The target is a bacterial Xcc1710-like domain-containing protein.

Target sequence: MRFTLEGDANRYLITRYGPGWINVNEREFHQSLLVSPEKIIADWPPQSLADCTESHFAAIAVLEPEIVLLGTGTRQQFPHPRLLRPLISQGIGVETMDTAAACRTYNIVMLENRRVVAALMMIGA

Starting antibody Fv, with heavy (H:) and light (L:) chains each numbered sequentially: VH: QVQLQQSGPRLVRPSQTLSLTCAISGDSITNRNHDWSWIRQSPSRGLEWLGRTLYYASWLNDYAVSVKSRITVNPDTSRNQFTLQLNSVTPEDTALYYCARENVYGDEVEGPLLDYWGQGTLVTVSS VL: QSALTQPASVSGSPGQSITISCTGTSSNLGSDSIVNWYQQHPDKAPKVLLYENSKRASGVSSRFSGSKSGNTASLTISGLQAEDQADYHCSSDIYFLYWVFGGGTKLTVL

Co-folded model of the target and the binder:
Amino acid sequence: MRFTLEGDANRYLITRYGPGWINVNEREFHQSLLVSPEKIIADWPPQSLADCTESHFAAIAVLEPEIVLLGTGTRQQFPHPRLLRPLISQGIGVETMDTAAACRTYNIVMLENRRVVAALMMIGA
Amino acid sequence: QVQLQQSGPRLVRPSQTLSLTCAISGDSITNRNHDWSWIRQSPSRGLEWLGRTLYYASWLNDYAVSVKSRITVNPDTSRNQFTLQLNSVTPEDTALYYCARENVYGDEVEGPLLDYWGQGTLVTVSS
Amino acid sequence: QSALTQPASVSGSPGQSITISCTGTSSNLGSDSIVNWYQQHPDKAPKVLLYENSKRASGVSSRFSGSKSGNTASLTISGLQAEDQADYHCSSDIYFLYWVFGGGTKLTVL
């Protein structure tokens, strides 16, 4: 079920989060995921930034976002610039932050009708 | 110790712009864990959240639907303060205005709450 | 026209327990909503009592407790004291986007 806000089309919102879980439209997820206004991709493979490959970021580019909010878990961590090539080469902006900040920022940016993807790793327990 | 100190005129004429300032001490307006809000209180509507500004790499704003067409909340990082502008006011905008800090999640993992409030400014909109 | 419904007033005698309700809808007070409670004495700004539905703010007596079930949040004050006479406001955080408030409840301690 998609959340309806301000009379616009139904879209996905991040409704809550905690250690090891994130809720999207009040549905609970326990693994890294991609969230966009139109789509959820559960089971995004990397569990941490150390697990990331260029192909994981290339998968995000397929969604054609303007901006990617990368939630790196409990703390902000910085991806090696090589990992971001699939996004940067297409002019896609990347903002890296801890996952709690990414969840909140996604909701705000999404309501501004921007093409945003939140790429979220879980907060540790 | 965090303090929010409000200033601004208390009488505004209809159709003009209401403008208030909130100065922050004991915290930084660019603190990623905190958002900066305006709330008003009137007998007929009680407490009403108006909007906020927050800093994540850039400034973002978020406004209540009821005032979205008339409101601007502006940060001033050099003075560590933020302002409310509410355009085209009517007597229905007469209220006690508060600024407040929203603590989202800090070092002690306190959930989202409006934890520090300014002293309040009663603004009367009248001819 | 408050988004959340509170009783306009409640009263109690010293030593009694009272409960203030705060009712919303699934869209503004649901399972993922975060409800806070504020105490406001006359001519003062509101002050947080409870956050995250039931957690007490620093320095708040254990006489104050909170709960949420379905679309209703409750503030319970046990062992009522004269200083508890104030206005009480509930609020709900809507998915980190905006706050809605109840109309407030005036508590009188007789």
């Amino acid at each position: 079920m998609r959340f309806t806000l301000e009379g616009d089309a139904n879209r996905y919102l991040i409704t809550r989060y905690g250690p090891g879980w994130i809720n999207v439209n009040e549905r609970e997820f326990h693994q890294s995921l991609l969230v966009s206004p139109e789509k959820i991709i559960a089971d995004w493979p990397p569990q941490s930034l150390a697990d990331c490959t260029e192909s994981h970021f290339a998968a995000i580019a397929v969604l054609e976002p303007e901006i990617v909010l990368l939630g790196t878990g409990t703390r902000q961590q910085f991806p090696h610039p090589r990992l971001l090539r699939p996004l940067i080469s297409q002019g896609i902006g990347v903002e890296t932050m801890d996952t709690a900040a990414a969840c909140r920022t996604y909701n705000i940016v999404m309501l501004e009708n921007r093409r945003v993807v939140a790429a979220l790793m879980m907060i540790g327990a | 110790q965090v303090q929010l100190q409000q200033s601004g005129p208390r009488l505004v004429r209809p159709s003009q712009t209401l403008s208030l300032t909130c100065a922050i001490s004991g915290d930084s307006i660019t603190n990623r864990n905190h958002d900066w809000s305006w709330i008003r209180q009137s007998p007929s509507r009680g407490l009403e959240w108006l909007g906020r500004t927050l800093y994540y790499a850039s400034w973002l704003n978020d406004y209540a639907v009821s005032v979205k067409s008339r409101i601007t909340v502006n940060p001033d990082t050099s003075r560590n303060q933020f302002t409310l502008q509410l355009n085209s006011v009517t007597p229905e905008d007469t209220a006690l205005y508060y600024c407040a800090r929203e603590n989202v999640y800090g070092d002690e993992v306190e959930g989202p709450l409006l934890d520090y409030w300014g002293q309040g400014t009663l603004v009367t909109v009248s001819s | 026209q408050s988004a959340l419904t509170q009783p306009a007033s409640v009263s109690g005698s010293p030593g009694q327990s009272i409960t203030i309700s705060c009712t919303g809808t699934s869209s503004n007070l649901g399972s993922d909503s975060i409800v806070n409670w504020y105490q406001q004495h006359p001519d003062k700004a509101p002050k947080v009592l409870l956050y995250e539905n039931s957690k007490r703010a620093s320095g708040v007596s254990s006489r104050f407790s909170g709960s949420k079930s379905g679309n209703t949040a409750s503030l319970t004050i046990s062992g009522l004291q004269a200083e508890d006479q104030a206005d009480y406001h509930c609020s709900s955080d809507i998915y980190f986007l905006y706050w809605v408030f109840g109309g407030g409840t005036k508590l009188t301690v007789l």

All structures and effects on binding here are a prediction model's best guesses, not measurements.

## Mutant 1

L:Asp32 in CDR-L1 hydrogen-bonds to target Thr15 and Asn23, touches Arg16 and lies near the like-charged Glu26. What does lengthening it with L:D32E do?

Result: The mutant ranks worse than the start, which remains the running best. No reliable pose emerges, but since the charge is unchanged, the extra methylene may misalign the hydrogen bonds.

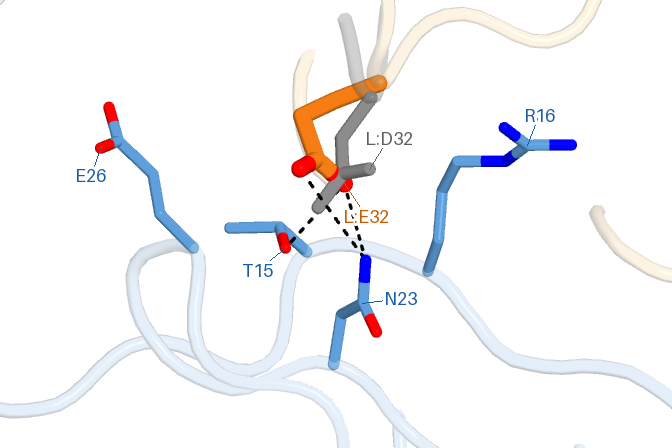
L:D32E, with the old side chain gray, the new one orange, and target Thr15, Arg16, Asn23 and Glu26 blue. Each close-up shows one of several predicted models, with close polar atoms joined by dashes; a bond that most other predictions lack is treated as absent in the text.

## Mutant 2

L:Phe96 in CDR-L3 rests against the target's strand residues Arg16 and Tyr17 and helix residue Arg104. How does the polar substitution L:F96Q fare?

Result: Computed binding drops sharply, and the model cannot place the antibody with confidence. An amide probably cannot replace the ring's broad contact with a tyrosine and two arginines.

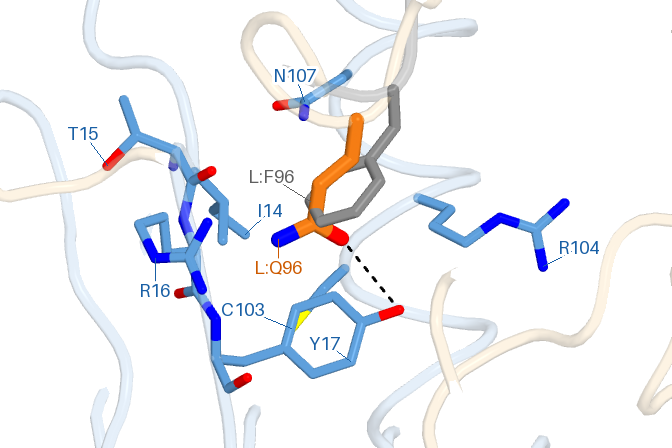
L:F96Q among target Arg16, Tyr17 and Arg104.

## Mutant 3

L:Leu97 lies along a target helix, against Asn107, Ile108 and Leu111. What follows from L:L97M, which keeps it hydrophobic?

Result: The substitution is predicted to weaken binding greatly. The pose is uncertain, though branched leucine plausibly fits this surface better than slender, flexible methionine.

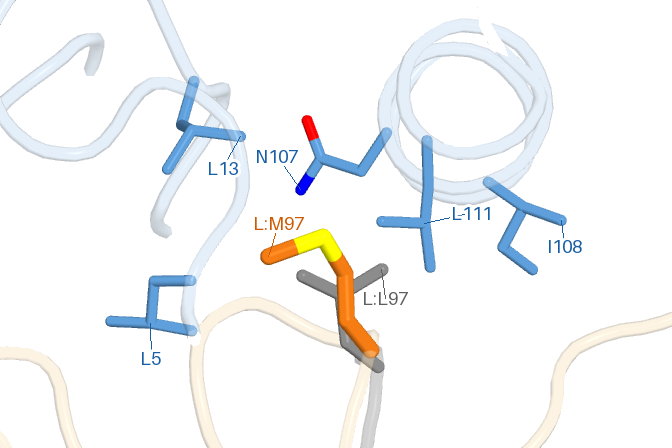
L:L97M beside target Asn107, Ile108 and Leu111.

## Mutant 4

L:F96L offers target Arg16, Tyr17 and Arg104 an aliphatic side chain in place of the ring. How does it compare with the start?

Result: It ranks far worse, with no dependable pose. Hydrophobicity alone seems insufficient, which points to the ring's size or flatness.

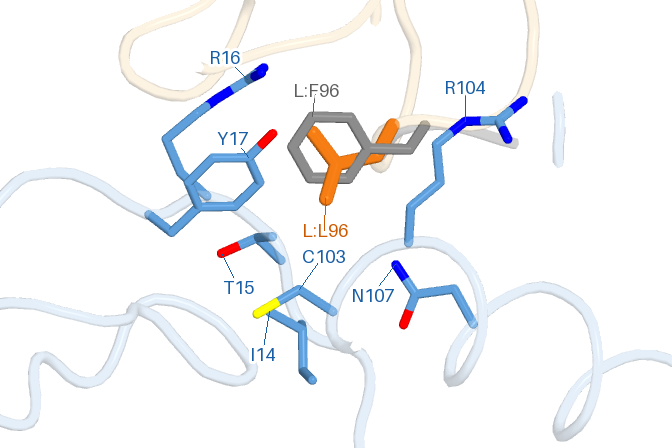
L:F96L near target Arg16, Tyr17 and Arg104.

## Mutant 5

L:F96I replaces the same ring with a side chain that branches closer to the backbone. How does that shape suit target Arg16, Tyr17 and Arg104?

Result: The modelled interaction gets much weaker and its geometry is unresolved. Like leucine, isoleucine lacks an aromatic face, which the arginines may favor.

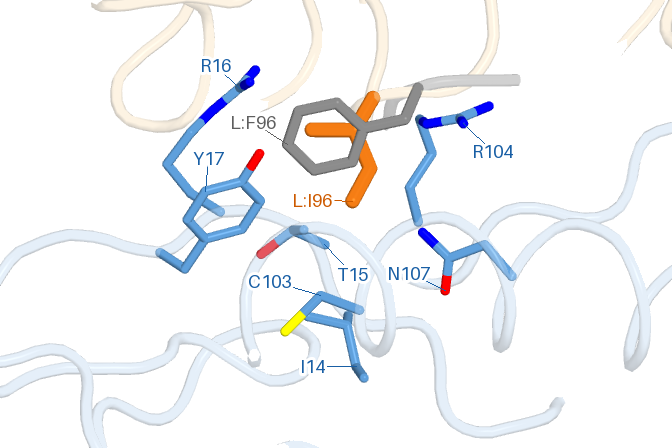
L:F96I with target Arg16, Tyr17 and Arg104.

## Mutant 6

H:Asp35 in CDR-H1 forms a salt bridge with target Arg104, while L:Asp32 hydrogen-bonds to target Thr15 and Asn23. What if H:D35L + L:D32N removes both charges?

Result: By the model, this mutant is far less likely to bind, and it has no settled pose. Losing the salt bridge is a plausible cost, but the two effects cannot be separated.

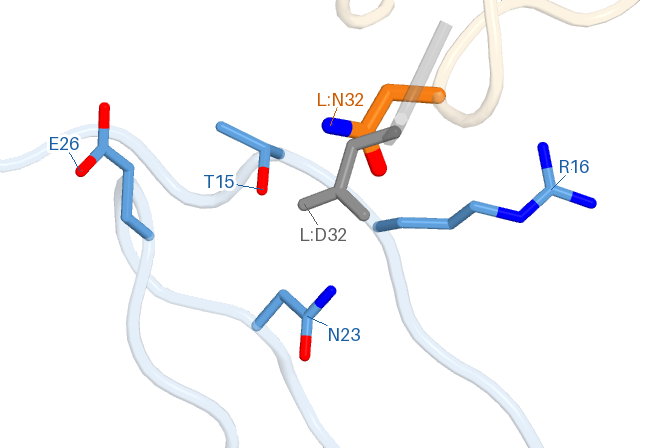
L:D32N beside target Thr15, Arg16, Asn23 and Glu26.

## Mutant 7

What happens when H:D35S alone gives target Arg104 a small hydroxyl side chain in place of its salt-bridge partner?

Result: Computed binding goes down, so the start is still the running best. No trustworthy pose is available, but serine presumably cannot match a carboxylate's attraction to arginine.

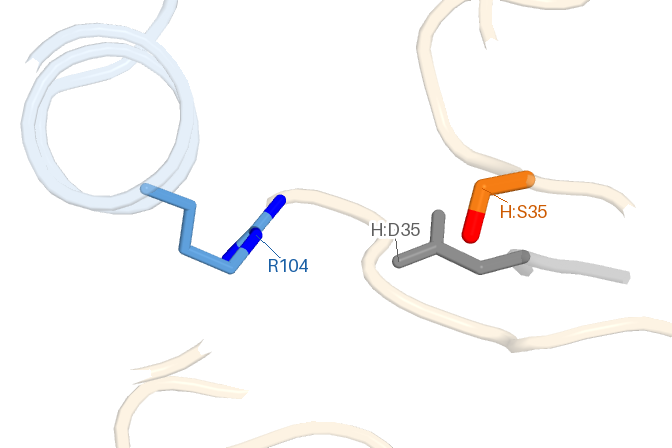
H:D35S beside target Arg104.

## Mutant 8

H:Gly106 in CDR-H3 makes no consistent contact with the target. What does constraining its backbone with H:G106P do?

Result: The mutant ranks better and becomes the running best. Proline has no steady partner either, and H:Leu60 loses contact with target Ile108, so contacts do not explain the gain. Proline may stiffen the loop in a useful shape.

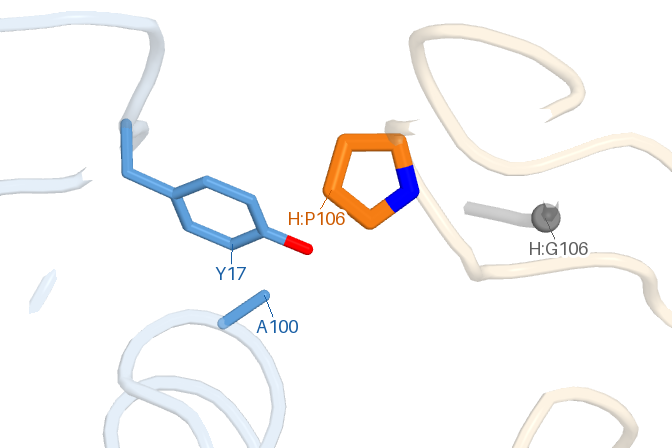
H:G106P near target Tyr17 and Ala100, with the old binder laid onto the new pose.

## Mutant 9

L:Asp32 bonds to target Thr15 and Asn23, and L:Leu97 covers target Asn107, Ile108 and Leu111. How does L:D32N + L:L97T fare?

Result: The pair is predicted to weaken binding severely, leaving the pose in doubt. Smaller, more polar threonine probably covers the helix poorly, although L:D32N may also contribute.

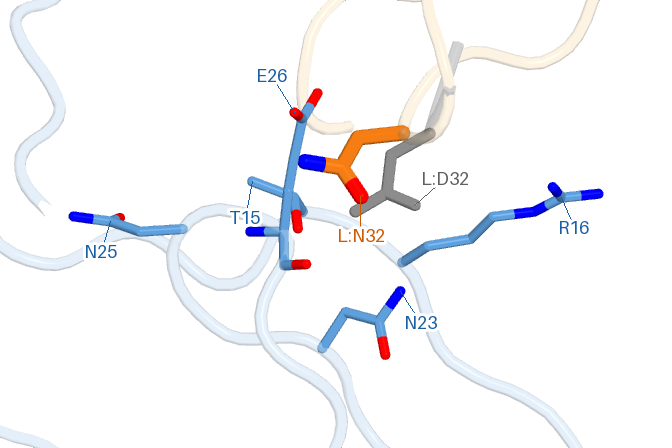
L:D32N near target Thr15, Asn23 and Glu26, with the mutant laid onto the earlier pose.

## Mutant 10

H:Asp107 in CDR-H3 has no steady target partner, and L:Ile34 in CDR-L1 only grazes target Arg16. What comes of H:D107L + L:I34L?

Result: The modelled interaction gets stronger, and both substitutions are carried forward. H:Leu107 meets target Pro19, and L:Leu34 settles against target Arg16. H:Val104 gains a backbone hydrogen bond to target Tyr17, and H:Pro106 touches target Tyr17 and Ile123. Meanwhile L:Asp32 eases away from target Asn23 and Glu26, and L:Phe96 from target Arg16. Added nonpolar packing probably helps, though neither leucine can be credited alone.

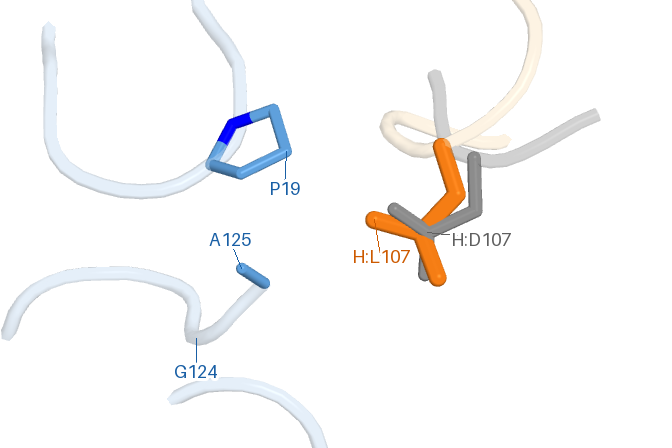
H:D107L near target Pro19, Gly124 and Ala125, with the old binder laid onto the new pose.

## Mutant 11

H:Tyr105, also in CDR-H3, makes no lasting contact with the target. What is the effect of trading its ring for an acid with H:Y105D?

Result: Computed binding goes up, giving a new running best. H:Asp105 finds no steady partner here. H:Ala57 now touches target Glu95 and L:Asp32 returns toward target Asn23 and Glu26, while the contacts just gained by H:Val104 and H:Pro106 disappear. These exchanges offer no clear explanation.

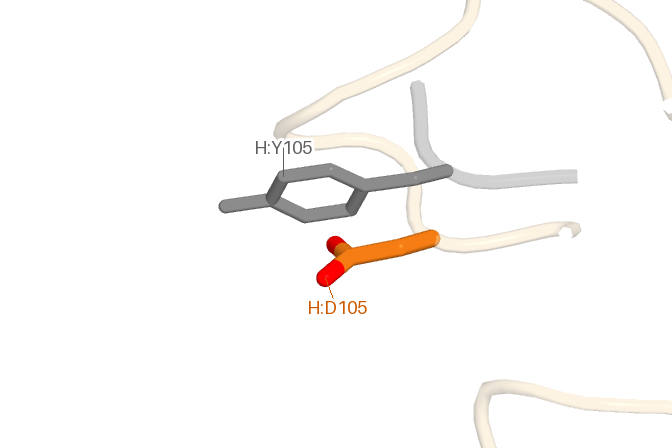
H:Y105D, with no target residue close enough to draw.

## Mutant 12

In the running best, L:Ser31 in CDR-L1 hydrogen-bonds to target Glu26, and L:Asp93 in CDR-L3 forms a salt bridge with target Arg16. How does L:S31N + L:D93Y compare?

Result: It ranks far worse and is set aside. L:Asn31 only brushes target Arg16 and Glu26, and L:Tyr93 holds no steady contact. The contact exchanges of the previous mutant also reverse. Losing the salt bridge, the hydrogen bond or both is the likely cost.

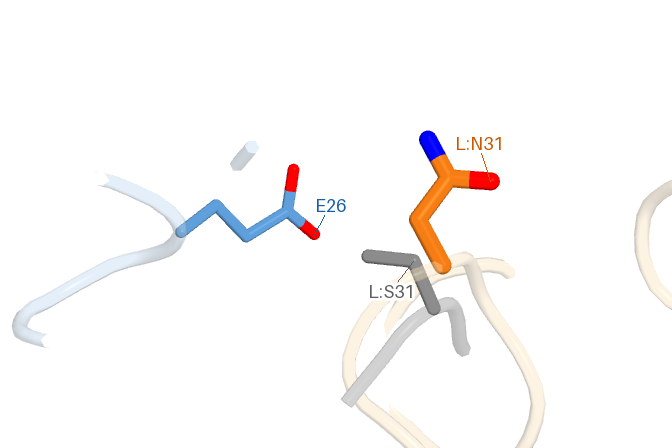
L:S31N beside target Glu26.

## Mutant 13

H:Leu54 in CDR-H2 just reaches target Ile108, which L:Leu97 covers along with Asn107 and Leu111. What does adding bulk and charge with H:L54W + L:L97D do?

Result: Binding becomes far less likely, by the model. The antibody shifts, with H:Trp54 against target His80 and Arg82, and L:Asp97 in a salt bridge with target Arg85. H:Tyr56 loses target Arg104, and H:Ala57 loses target Glu95. The hydrophobic helix face may reject a carboxylate, or tryptophan may crowd it.

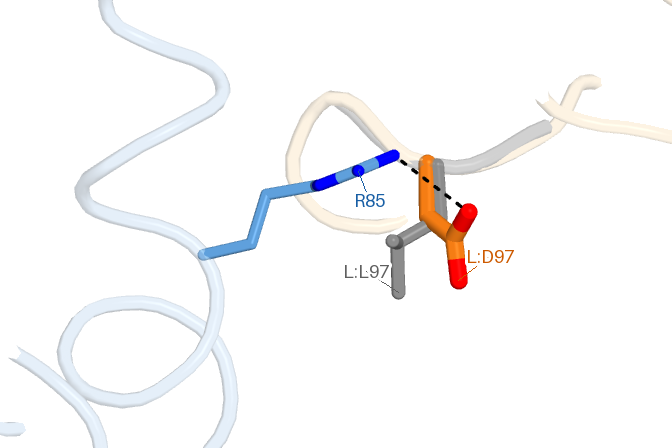
L:L97D beside target Arg85, with the old binder laid onto the new pose.

## Mutant 14

In the running best, L:Phe96 contacts target Arg16, Tyr17 and Arg104. What happens with the long, charged side chain of L:F96K?

Result: The modelled interaction becomes far weaker, without a convincing pose. As with glutamine, leucine and isoleucine, the missing ring is the likely cause, perhaps compounded by repulsion from the arginines.

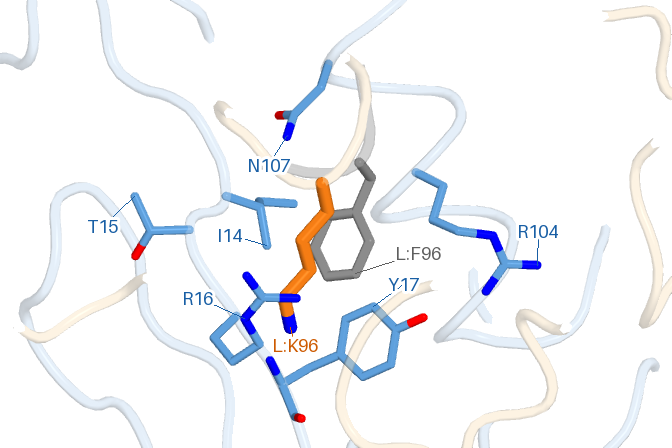
L:F96K near target Arg16, Tyr17 and Arg104, with the mutant laid onto the earlier pose.

## Mutant 15

L:Ser31 hydrogen-bonds to the target's acidic loop residue Glu26. What does a positive charge from L:S31K do here?

Result: The substitution is predicted to strengthen binding and is kept. L:Lys31 hydrogen-bonds to the backbone of target Glu26, without a salt bridge. H:Pro106 regains target Ile123, H:Leu107 meets target Arg75, and H:Glu110 gains a backbone hydrogen bond with target Arg16. Packing is lost between H:Tyr56 and target Arg104, and between H:Ala57 and target Glu95. Lysine may ease the repulsion between L:Asp32 and target Glu26, though the CDR-H3 contacts could also matter.

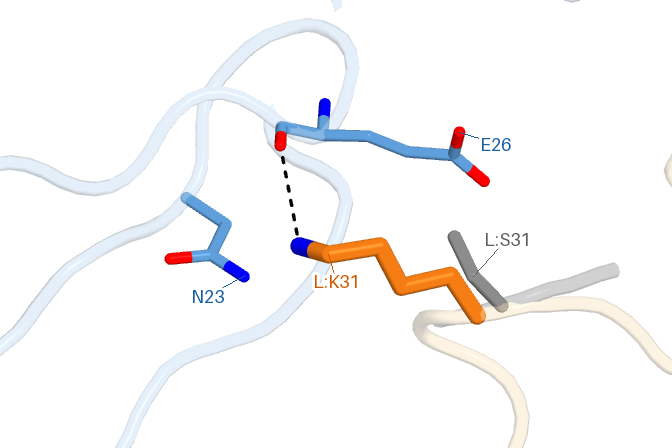
L:S31K beside target Asn23 and Glu26.

## What the target wants

The best design overall carries H:Y105D + H:G106P + H:D107L + L:S31K + L:I34L. It ranks far better than the start, and its interface is predicted with confidence.

Final sequence: VH: QVQLQQSGPRLVRPSQTLSLTCAISGDSITNRNHDWSWIRQSPSRGLEWLGRTLYYASWLNDYAVSVKSRITVNPDTSRNQFTLQLNSVTPEDTALYYCARENVDPLEVEGPLLDYWGQGTLVTVSS VL: QSALTQPASVSGSPGQSITISCTGTSSNLGKDSLVNWYQQHPDKAPKVLLYENSKRASGVSSRFSGSKSGNTASLTISGLQAEDQADYHCSSDIYFLYWVFGGGTKLTVL

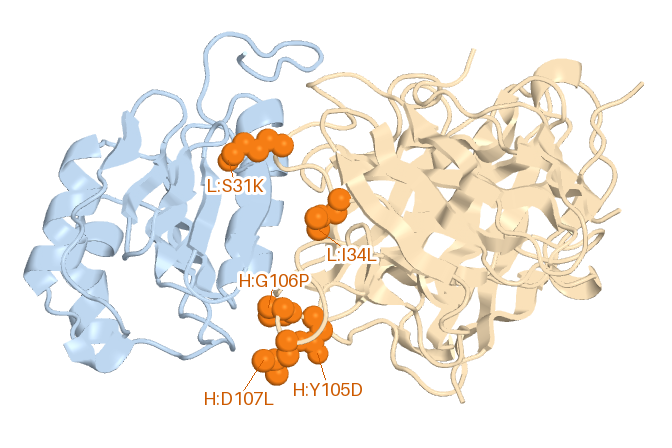
The final complex, with the target pale blue, the binder pale orange and the side chains that differ from the start as orange spheres.

The predictions favor a CDR-L3 core of aromatic L:Phe96 among target Arg16, Tyr17 and Arg104, and branched, hydrophobic L:Leu97 on target Ile108 and Leu111. Around it they favor acids facing arginines: H:Asp35 for target Arg104, although that bridge is not evident in the final model, and probably L:Asp93 for target Arg16. H:Asp105 also pairs with target Arg75 in the final complex.

In CDR-L1, the model prefers short L:Asp32 for hydrogen bonds to target Thr15 and Asn23, with L:Lys31 near target Glu26. It also favors proline at H:106 and, tested only together, leucines at H:107 and L:34.

The predictions argue against removing the ring at L:96, lengthening L:Asp32, neutralizing H:Asp35 or replacing L:Leu97, even with methionine.